# Substitutions in a minibinder against a CCL2-like lectin

The surface this binder covers is a patch of loops and a small stretch of helix on the CCL2-like lectin domain-containing protein of *Coprinopsis cinerea*. It mixes nonpolar side chains, charged groups and exposed backbone. All structures here, and all gains, losses and ties, are computed rather than measured.

Target sequence: MDSPATLSAGHYVIFNRVLSPRGEKLALTYPGRQRTPVTVSPLDGSSEQAWILRSYDSNSNTWSISPASSPNSQIGWGAGNVPVVLPPNNYVWTLTWTSAGYNIQDGKRTVSWSLNNATAGEEVSIGADATFSGRWVIEKV

Starting binder, 65 residues: NEAREARRFFRPLMKALGLDPERARSSRFRRKALQLYRHYKNGQIDLEDVVIGLLEVYAEEIARQ

Modelled complex:
């Protein structure tokens, strides 16, 4: 299939369409504490790479994203244009399917999540739309 | 010059895919195409990914016109 049939609520890994220079899938990783930039690290099956997606509004395709280890918290828009885990406050993201993967955007679709460098430890950037480094695979676990 | 390399890489690919290079000349298109080329050259995406990405960027460019 060229795209997922339906994105449903559940537990997911989220990794970038661009591999690291070492050929590693770069998975969204919870740093273990709030207000700290979310990064990518090689996909390893750890609980820090498990995320809970909950639909907020299906008409706008907006979702909340929570670390599995802290399910009552949510990813919000941090200082310096990075995603950070915060106490719950209706933080939502638009998940738009493209032929290259999901584009993760703010509610108004003015900015996108991307990697400035596709390397382990890189902070996710919220900024101008990018090609494959601004596209994500969202796989149910 | 990496921009020239990328142009040399993409011109025959665009022709094979039926895409018109003359409709895709904006600086925005060129930067995104160069990024695809760099990632491909470094082994971080494969050729199928390049095709998918090129089609996406081209479609965005046409939609803006």
């Amino acid at each position: 299939m060229d795209s997922p049939a339906t994105l449903s609520a559940g537990h997911y890994v989220i990794f970038n369409r661009v591999l690291s220079p070492r050929g590693e899938k770069l998975a969204l990783t919870y740093p273990g504490r709030q207000r700290t930039p979310v990064t990518v690290s090689p996909l390893d099956g750890s609980s820090e790479q498990a995320w809970i997606l909950r639909s907020y509004d299906s008409n706008s395709n907006t979702w909340s994203i929570s670390p599995a280890s802290s399910p009552n918290s949510q990813i919000g828009w941090g200082a310096g244009n990075v995603p950070v885990v915060l106490p719950p406050n209706n933080y939502v993201w638009t998940l738009t399917w493209t032929s290259a993967g999901y584009n993760i955007q703010d509610g108004k679709r003015t900015v996108s999540w991307s990697l400035n460098n596709a390397t382990a430890g890189e902070e996710v950037s919220i900024g101008a739309d990018a090609t494959f480094s601004g596209r994500w695979v969202i796989e149910k676990v | 010059n990496e921009a020239r390399e990328a142009r040399r890489f993409f011109r025959p690919l665009m022709k094979a895919l039926g895409l018109d290079p003359e409709r895709a000349r904006s600086s925005r298109f060129r930067r995104k195409a160069l990024q695809l080329y760099r990632h491909y050259k470094n082994g971080q995406i494969d050729l199928e990914d390049v095709v998918i990405g090129l089609l996406e960027v081209y479609a965005e460019e046409i939609a803006r016109q």

The binder meets the target with its second and third helices and the loop between them. Each round makes substitutions in the parent, the best binder so far, and is judged against it.

## Leu36 to Val, Gln44 to Arg

What happens with Val in helix 2 and Arg in the loop? The pair is expected to hurt. In the parent, Leu36 touches target Thr131, while Gln44 lies along target Val18 to Pro21 and hydrogen-bonds to the Leu19 backbone. The variant cannot be placed reliably, and either substitution could be responsible.

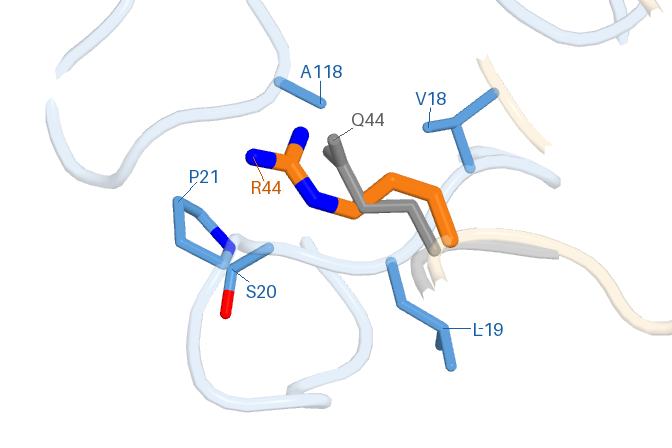
Gln44 to Arg near target Val18 to Pro21, with the old side chain gray, the new one orange and target residues blue. The close-ups each come from a single predicted structure, whose polar contacts are dashed; the discussion ignores those that don't recur across predictions.

## Gln44 to Tyr

How does an aromatic ring fare in the loop? Predicted binding is much weaker, with no dependable docking. Tyr probably cannot reproduce the way the slender Gln amide meets the backbone of target Leu19.

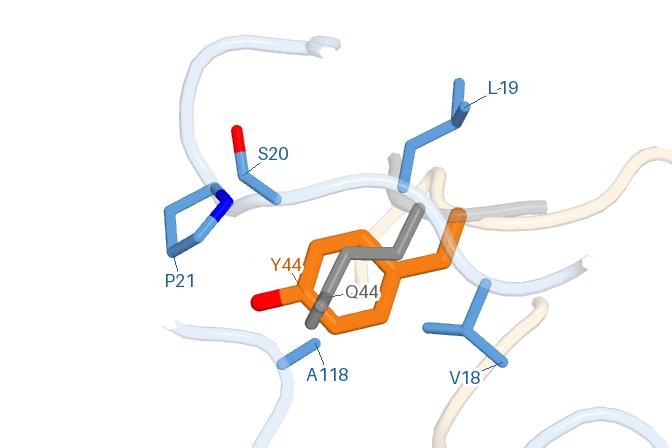
Gln44 to Tyr beside target Val18 to Pro21 and Ala118.

## Glu56 to Tyr

What does Tyr do at this helix 3 position? It is predicted to impair binding. Glu56 forms a salt bridge with target Arg135, and losing that charge pairing may be why the variant's position becomes uncertain.

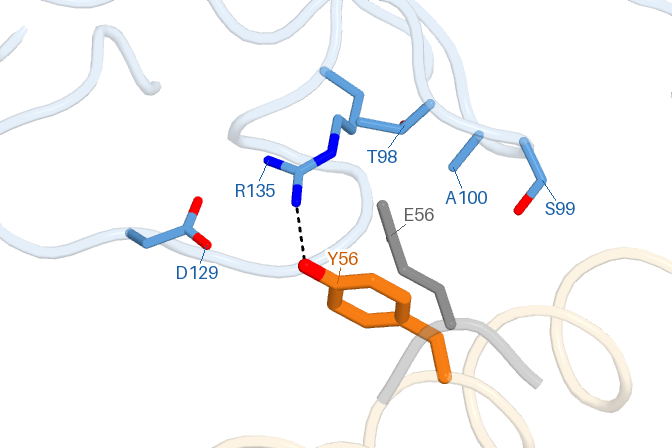
Glu56 to Tyr near target Thr98 to Ala100, Asp129 and Arg135.

## Arg28 to Leu, Asp49 to Pro

How do Leu in helix 2 and Pro in helix 3 fare together? They are expected to hurt badly. Arg28 has no steady target contact, but Asp49 pairs with target Arg17 and touches Phe132. No trustworthy complex emerges. Pro removes the charge and can distort a helix, making it the likelier cause, though it is not tested alone.

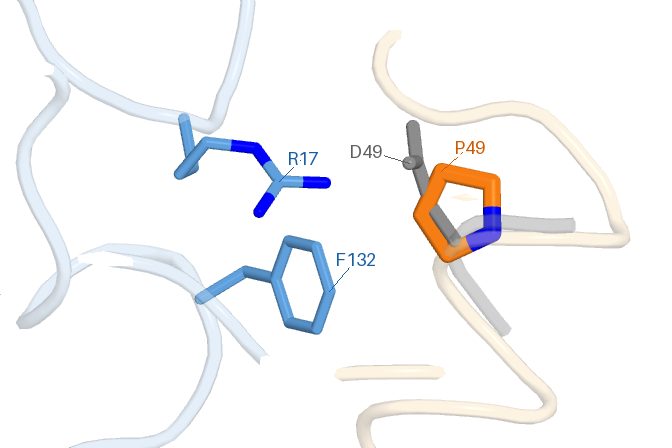
Asp49 to Pro beside target Arg17 and Phe132.

## Gln44 to Arg, Ile52 to Leu

What follows when Arg in the loop accompanies Leu in helix 3? Predicted binding is far weaker. The binding arrangement is unresolved, putting in doubt Gln44's backbone bonds and Ile52's fit against target Ser99, Ala100 and Phe132. Arg44 features in both this setback and the first, but never by itself.

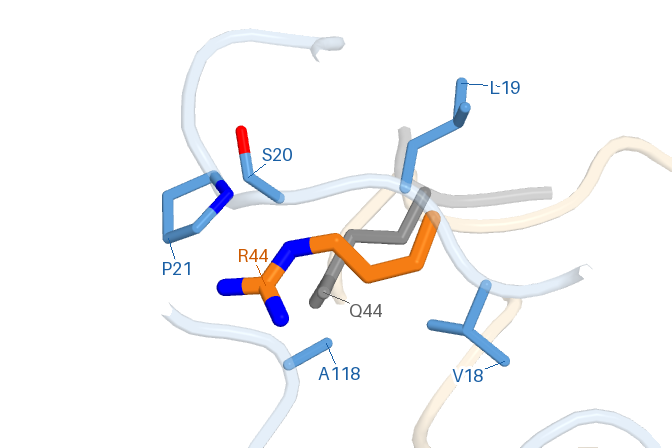
Gln44 to Arg near target Val18 to Pro21 and Ala118.

## Asn1 to Ser

What comes of changing the binder's first residue? Predicted binding is about the same. Neither side chain steadily contacts the target, and the parent stays.

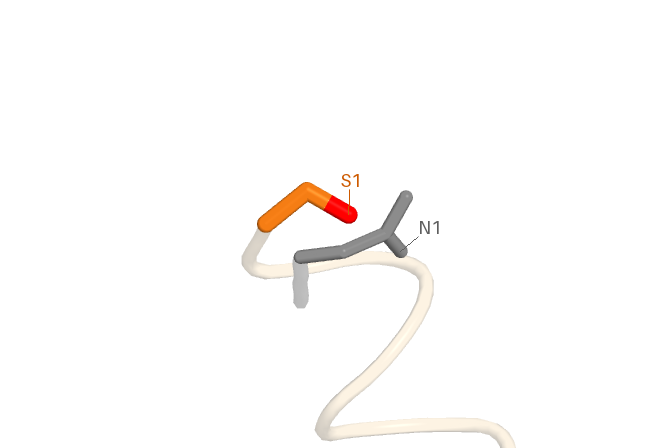
Asn1 to Ser, with no target residue close enough to draw.

## Leu36 to Ala

What is the effect of Ala in helix 2? It is expected to hurt. Ala probably falls short of target Thr131, which Leu reaches, and the variant finds no convincing placement.

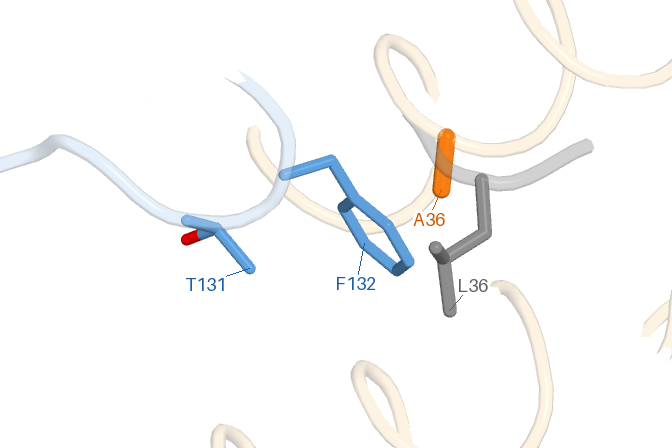
Leu36 to Ala near target Thr131 and Phe132.

## Lys32 to Tyr, Glu60 to Asp

How does the binder respond to Tyr in helix 2 and Asp in helix 3? The pair is predicted to improve binding greatly, and this becomes the parent. Tyr32 keeps Lys32's contact with target Thr131 and adds a hydrogen bond to the Phe132 backbone. Asp60 withdraws from the interface, giving up Glu60's salt bridge with target Arg135 but also its closeness to the like-charged Asp129.

Binder Leu36 shifts from target Thr131 to Phe132, a ring that binder Ile45 now touches and Ile52 leaves. Better packing and less repulsion may both contribute, but their shares cannot be separated.

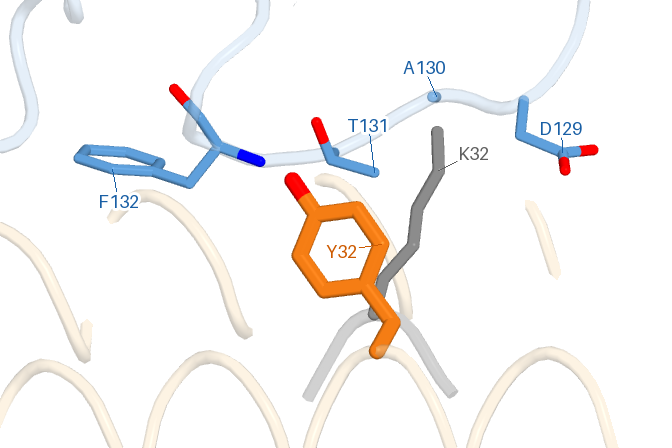
Lys32 to Tyr beside target Asp129 to Phe132.

## Tyr32 to His, Ile45 to Trp

What do His in helix 2 and Trp in the loop bring? Predicted binding is much weaker, and the docking is unreliable. His may not match Tyr32's reach to target Phe132, or Trp may crowd the space Ile45 fills against target Val18 and Phe132.

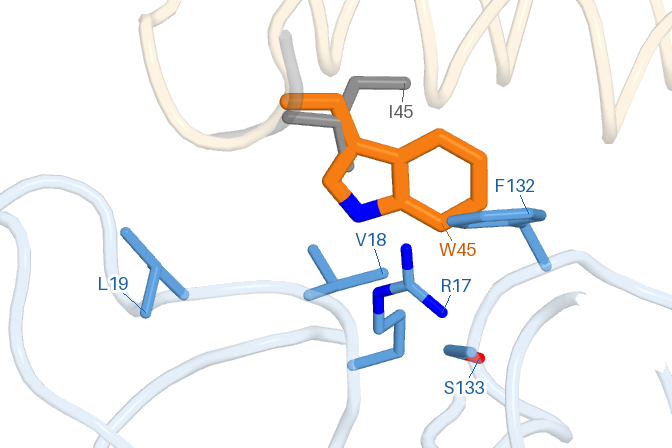
Ile45 to Trp, laid onto the parent's pose, near target Arg17, Val18, Phe132 and Ser133.

## Gln35 to His

How does His suit this helix 2 position? It is expected to help, and is carried forward. Both Gln and His rest against target Thr131, so the local contact explains little. Binder Glu56, however, gains hydrogen bonds to target Thr98 and the backbone of Ser99 and Ala100, suggesting that the binder settles a little differently.

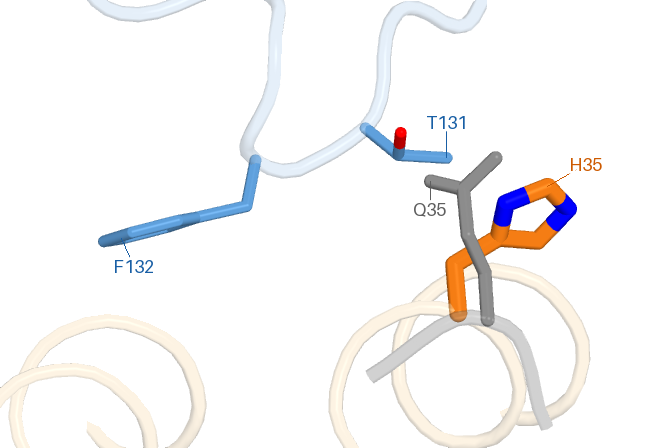
Gln35 to His beside target Thr131 and Phe132.

## Tyr32 to Phe

What happens when this ring has no hydroxyl? The substitution is predicted to impair binding. Phe keeps Tyr's contacts with target Thr131 and Phe132 and adds Ala130. Yet binder Arg31 loses its hydrogen bond to the target's Asp129 backbone, and Glu56 loses its bonds to target Ser99. The hydroxyl may help position the binder, although it makes no steady hydrogen bond to the target in this parent.

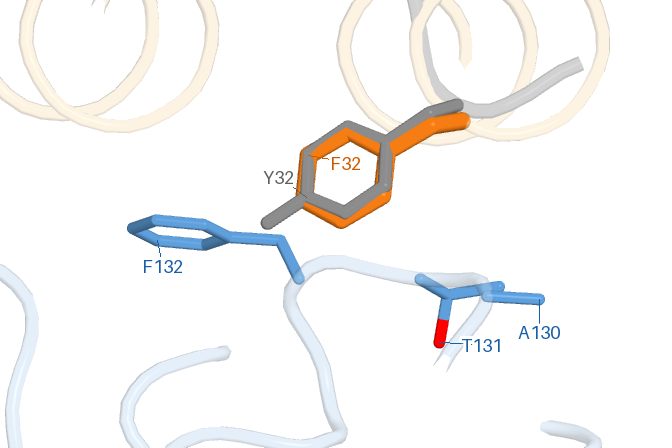
Tyr32 to Phe against target Ala130, Thr131 and Phe132.

## Gln44 to Tyr

How does Tyr in the loop fare in the current parent? Again, predicted binding is far weaker. Gln44 now hydrogen-bonds to the backbone of target Ala118 as well as Leu19. The variant has no credible placement, plausibly because a rigid ring cannot fit where the amide does.

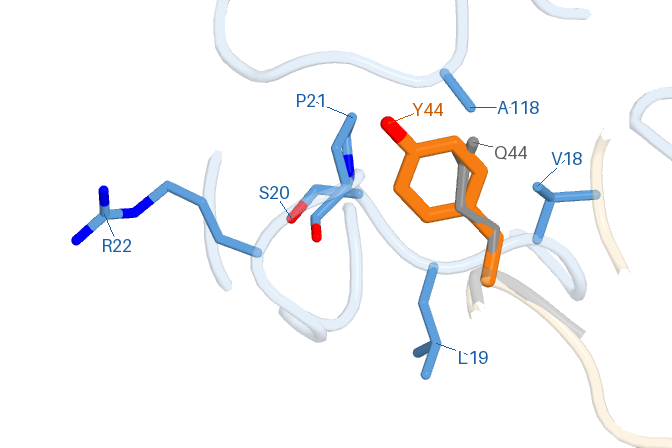
Gln44 to Tyr, laid onto the parent's pose, near target Val18 to Arg22 and Ala118.

## Leu36 to Ala

What does Ala do now that this position faces target Phe132? It is expected to hurt severely. Leu gives that ring a nonpolar partner, whereas Ala would probably leave a gap, and the modelled complex becomes uncertain.

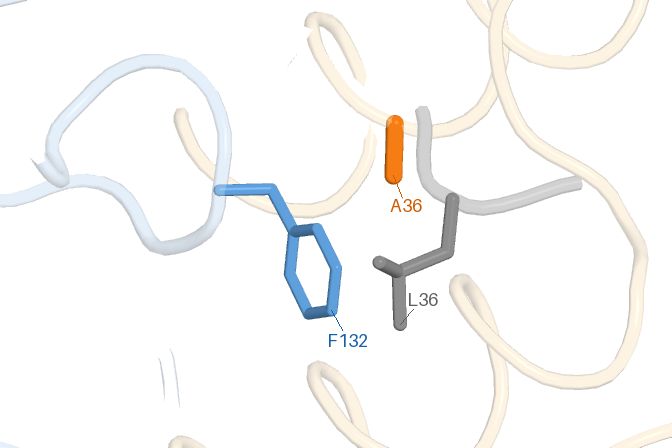
Leu36 to Ala next to target Phe132.

## Ile45 to Glu, Asp49 to Glu

What results from Glu in both the loop and helix 3? The pair is predicted to impair binding sharply, leaving no reliable structure for the complex. Glu45 would put a charge against target Val18 and Phe132, while Glu49 lengthens the acid that pairs with target Arg17. Either could be costly.

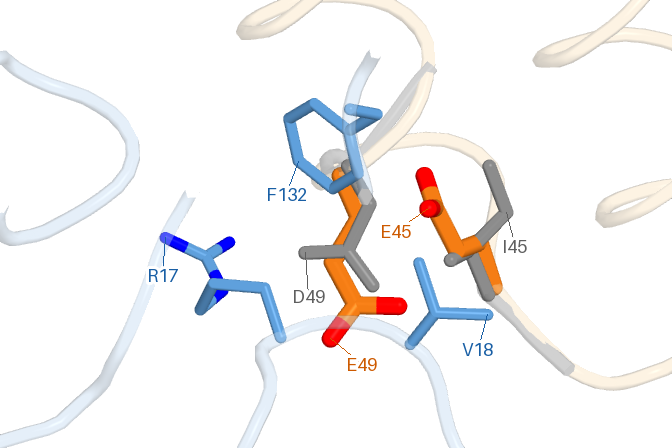
Ile45 to Glu and Asp49 to Glu, laid onto the parent's pose, near target Arg17, Val18 and Phe132.

## His35 to Val

How does a branched side chain serve here in helix 2? Predicted binding is much weaker, with the binder's position in doubt. Val may be too short to meet target Thr131 as His and Gln do, and it is less suited to helices.

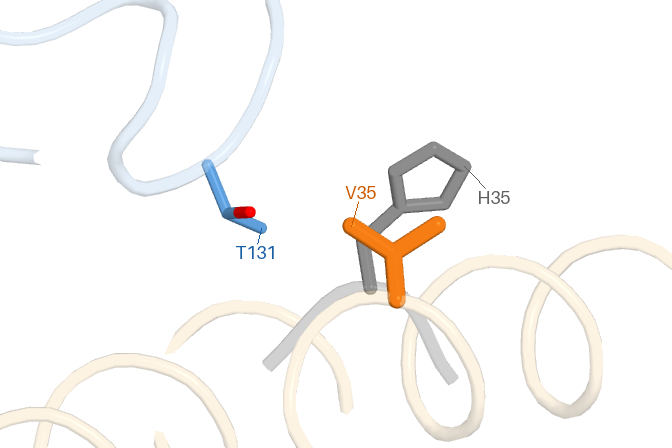
His35 to Val beside target Thr131.

## Arg28 to His, Ile52 to Val

What follows from His in helix 2 and Val in helix 3? Predicted binding is essentially unchanged, and the parent stays. Arg28's salt bridge with target Asp129, present in this parent, becomes a simple contact. Val52 keeps target Ala100 but loses Ser99, and binder Glu56 loses its bonds to the backbone of both. These contacts appear dispensable.

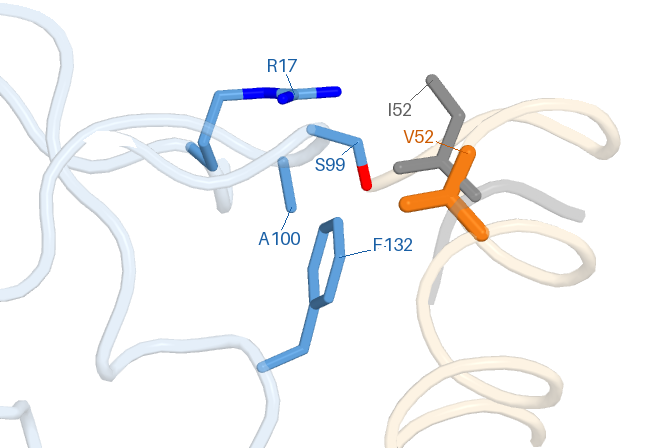
Ile52 to Val near target Arg17, Ser99, Ala100 and Phe132.

## Asp49 to Glu

What does a longer acid do on its own in helix 3? It is expected to hurt greatly, and no dependable docking results. Asp49 pairs with target Arg17 while touching Phe132. Since Glu keeps the charge, its extra length probably spoils that fit. This substitution alone could account for the earlier setback with Glu45.

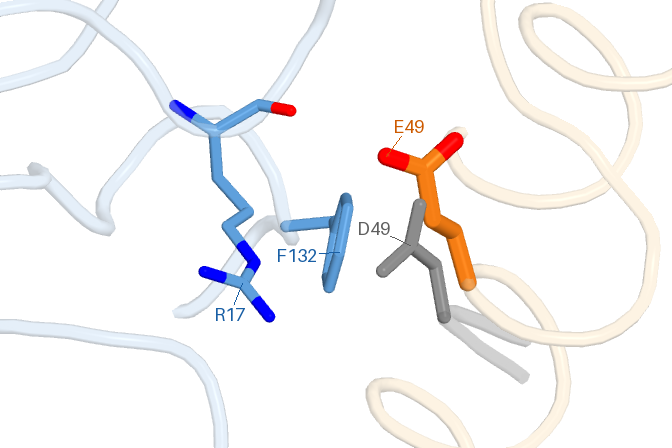
Asp49 to Glu beside target Arg17 and Phe132.

## His39 to Trp

How does a larger ring fare at this helix 2 position? It is predicted to improve binding, and is kept. His39 touches only target Val18, whereas Trp also reaches Thr131, Phe132 and Ser133. Its broad face spans two stretches of the target, which seems to outweigh the loss of binder Glu56's hydrogen bonds to target Thr98 and Ser99.

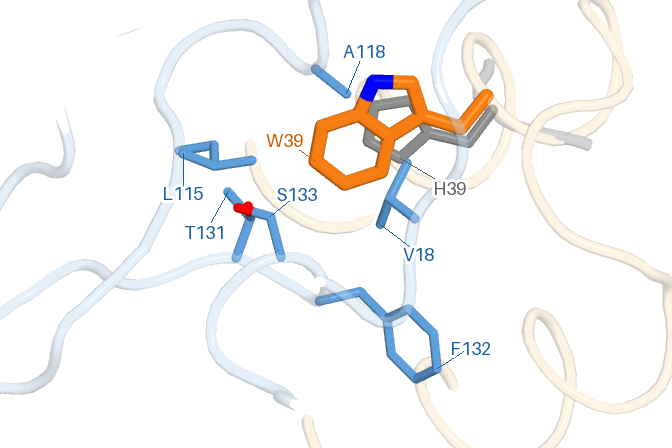
His39 to Trp among target Val18, Leu115, Ala118 and Thr131 to Ser133.

## What this target wants from a binder

The best design carries Lys32 to Tyr, Gln35 to His, His39 to Trp and Glu60 to Asp. Its predicted binding is far stronger than the starting design's, and its interface is modelled with confidence.

Final binder: NEAREARRFFRPLMKALGLDPERARSSRFRRYALHLYRWYKNGQIDLEDVVIGLLEVYADEIARQ

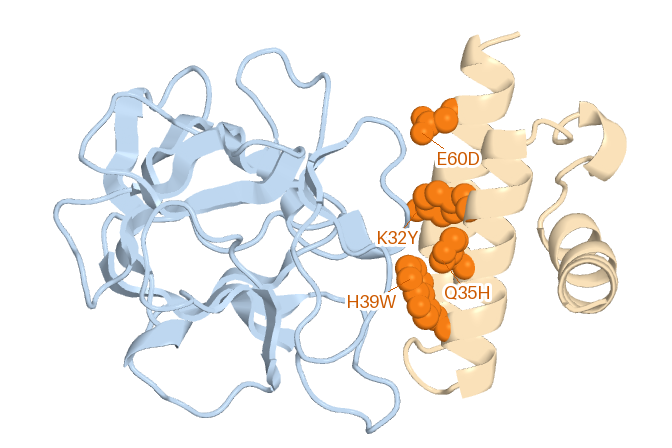
The final complex, with the target pale blue, the binder pale orange and side chains that differ from the start as orange spheres.

The predictions favor covering target Val18, Thr131 and Phe132 with rings and nonpolar side chains: binder Tyr32, His35, Leu36, Trp39 and Ile45. Around these, they favor precisely sized polar partners: Gln44 for the backbone of target Leu19 and Ala118, the short acid Asp49 for target Arg17, and Glu56 for target Arg135. Keeping the acid at binder position 60 away from target Asp129 may also help.

They disfavor smaller side chains at binder positions 35 and 36, Phe at 32, Tyr at 44 or 56, and Glu at 49. Arg44, Pro49, His32, Trp45 and Glu45 fare poorly too, but only as members of pairs. Binder positions 1, 28 and 52 appear to tolerate modest changes.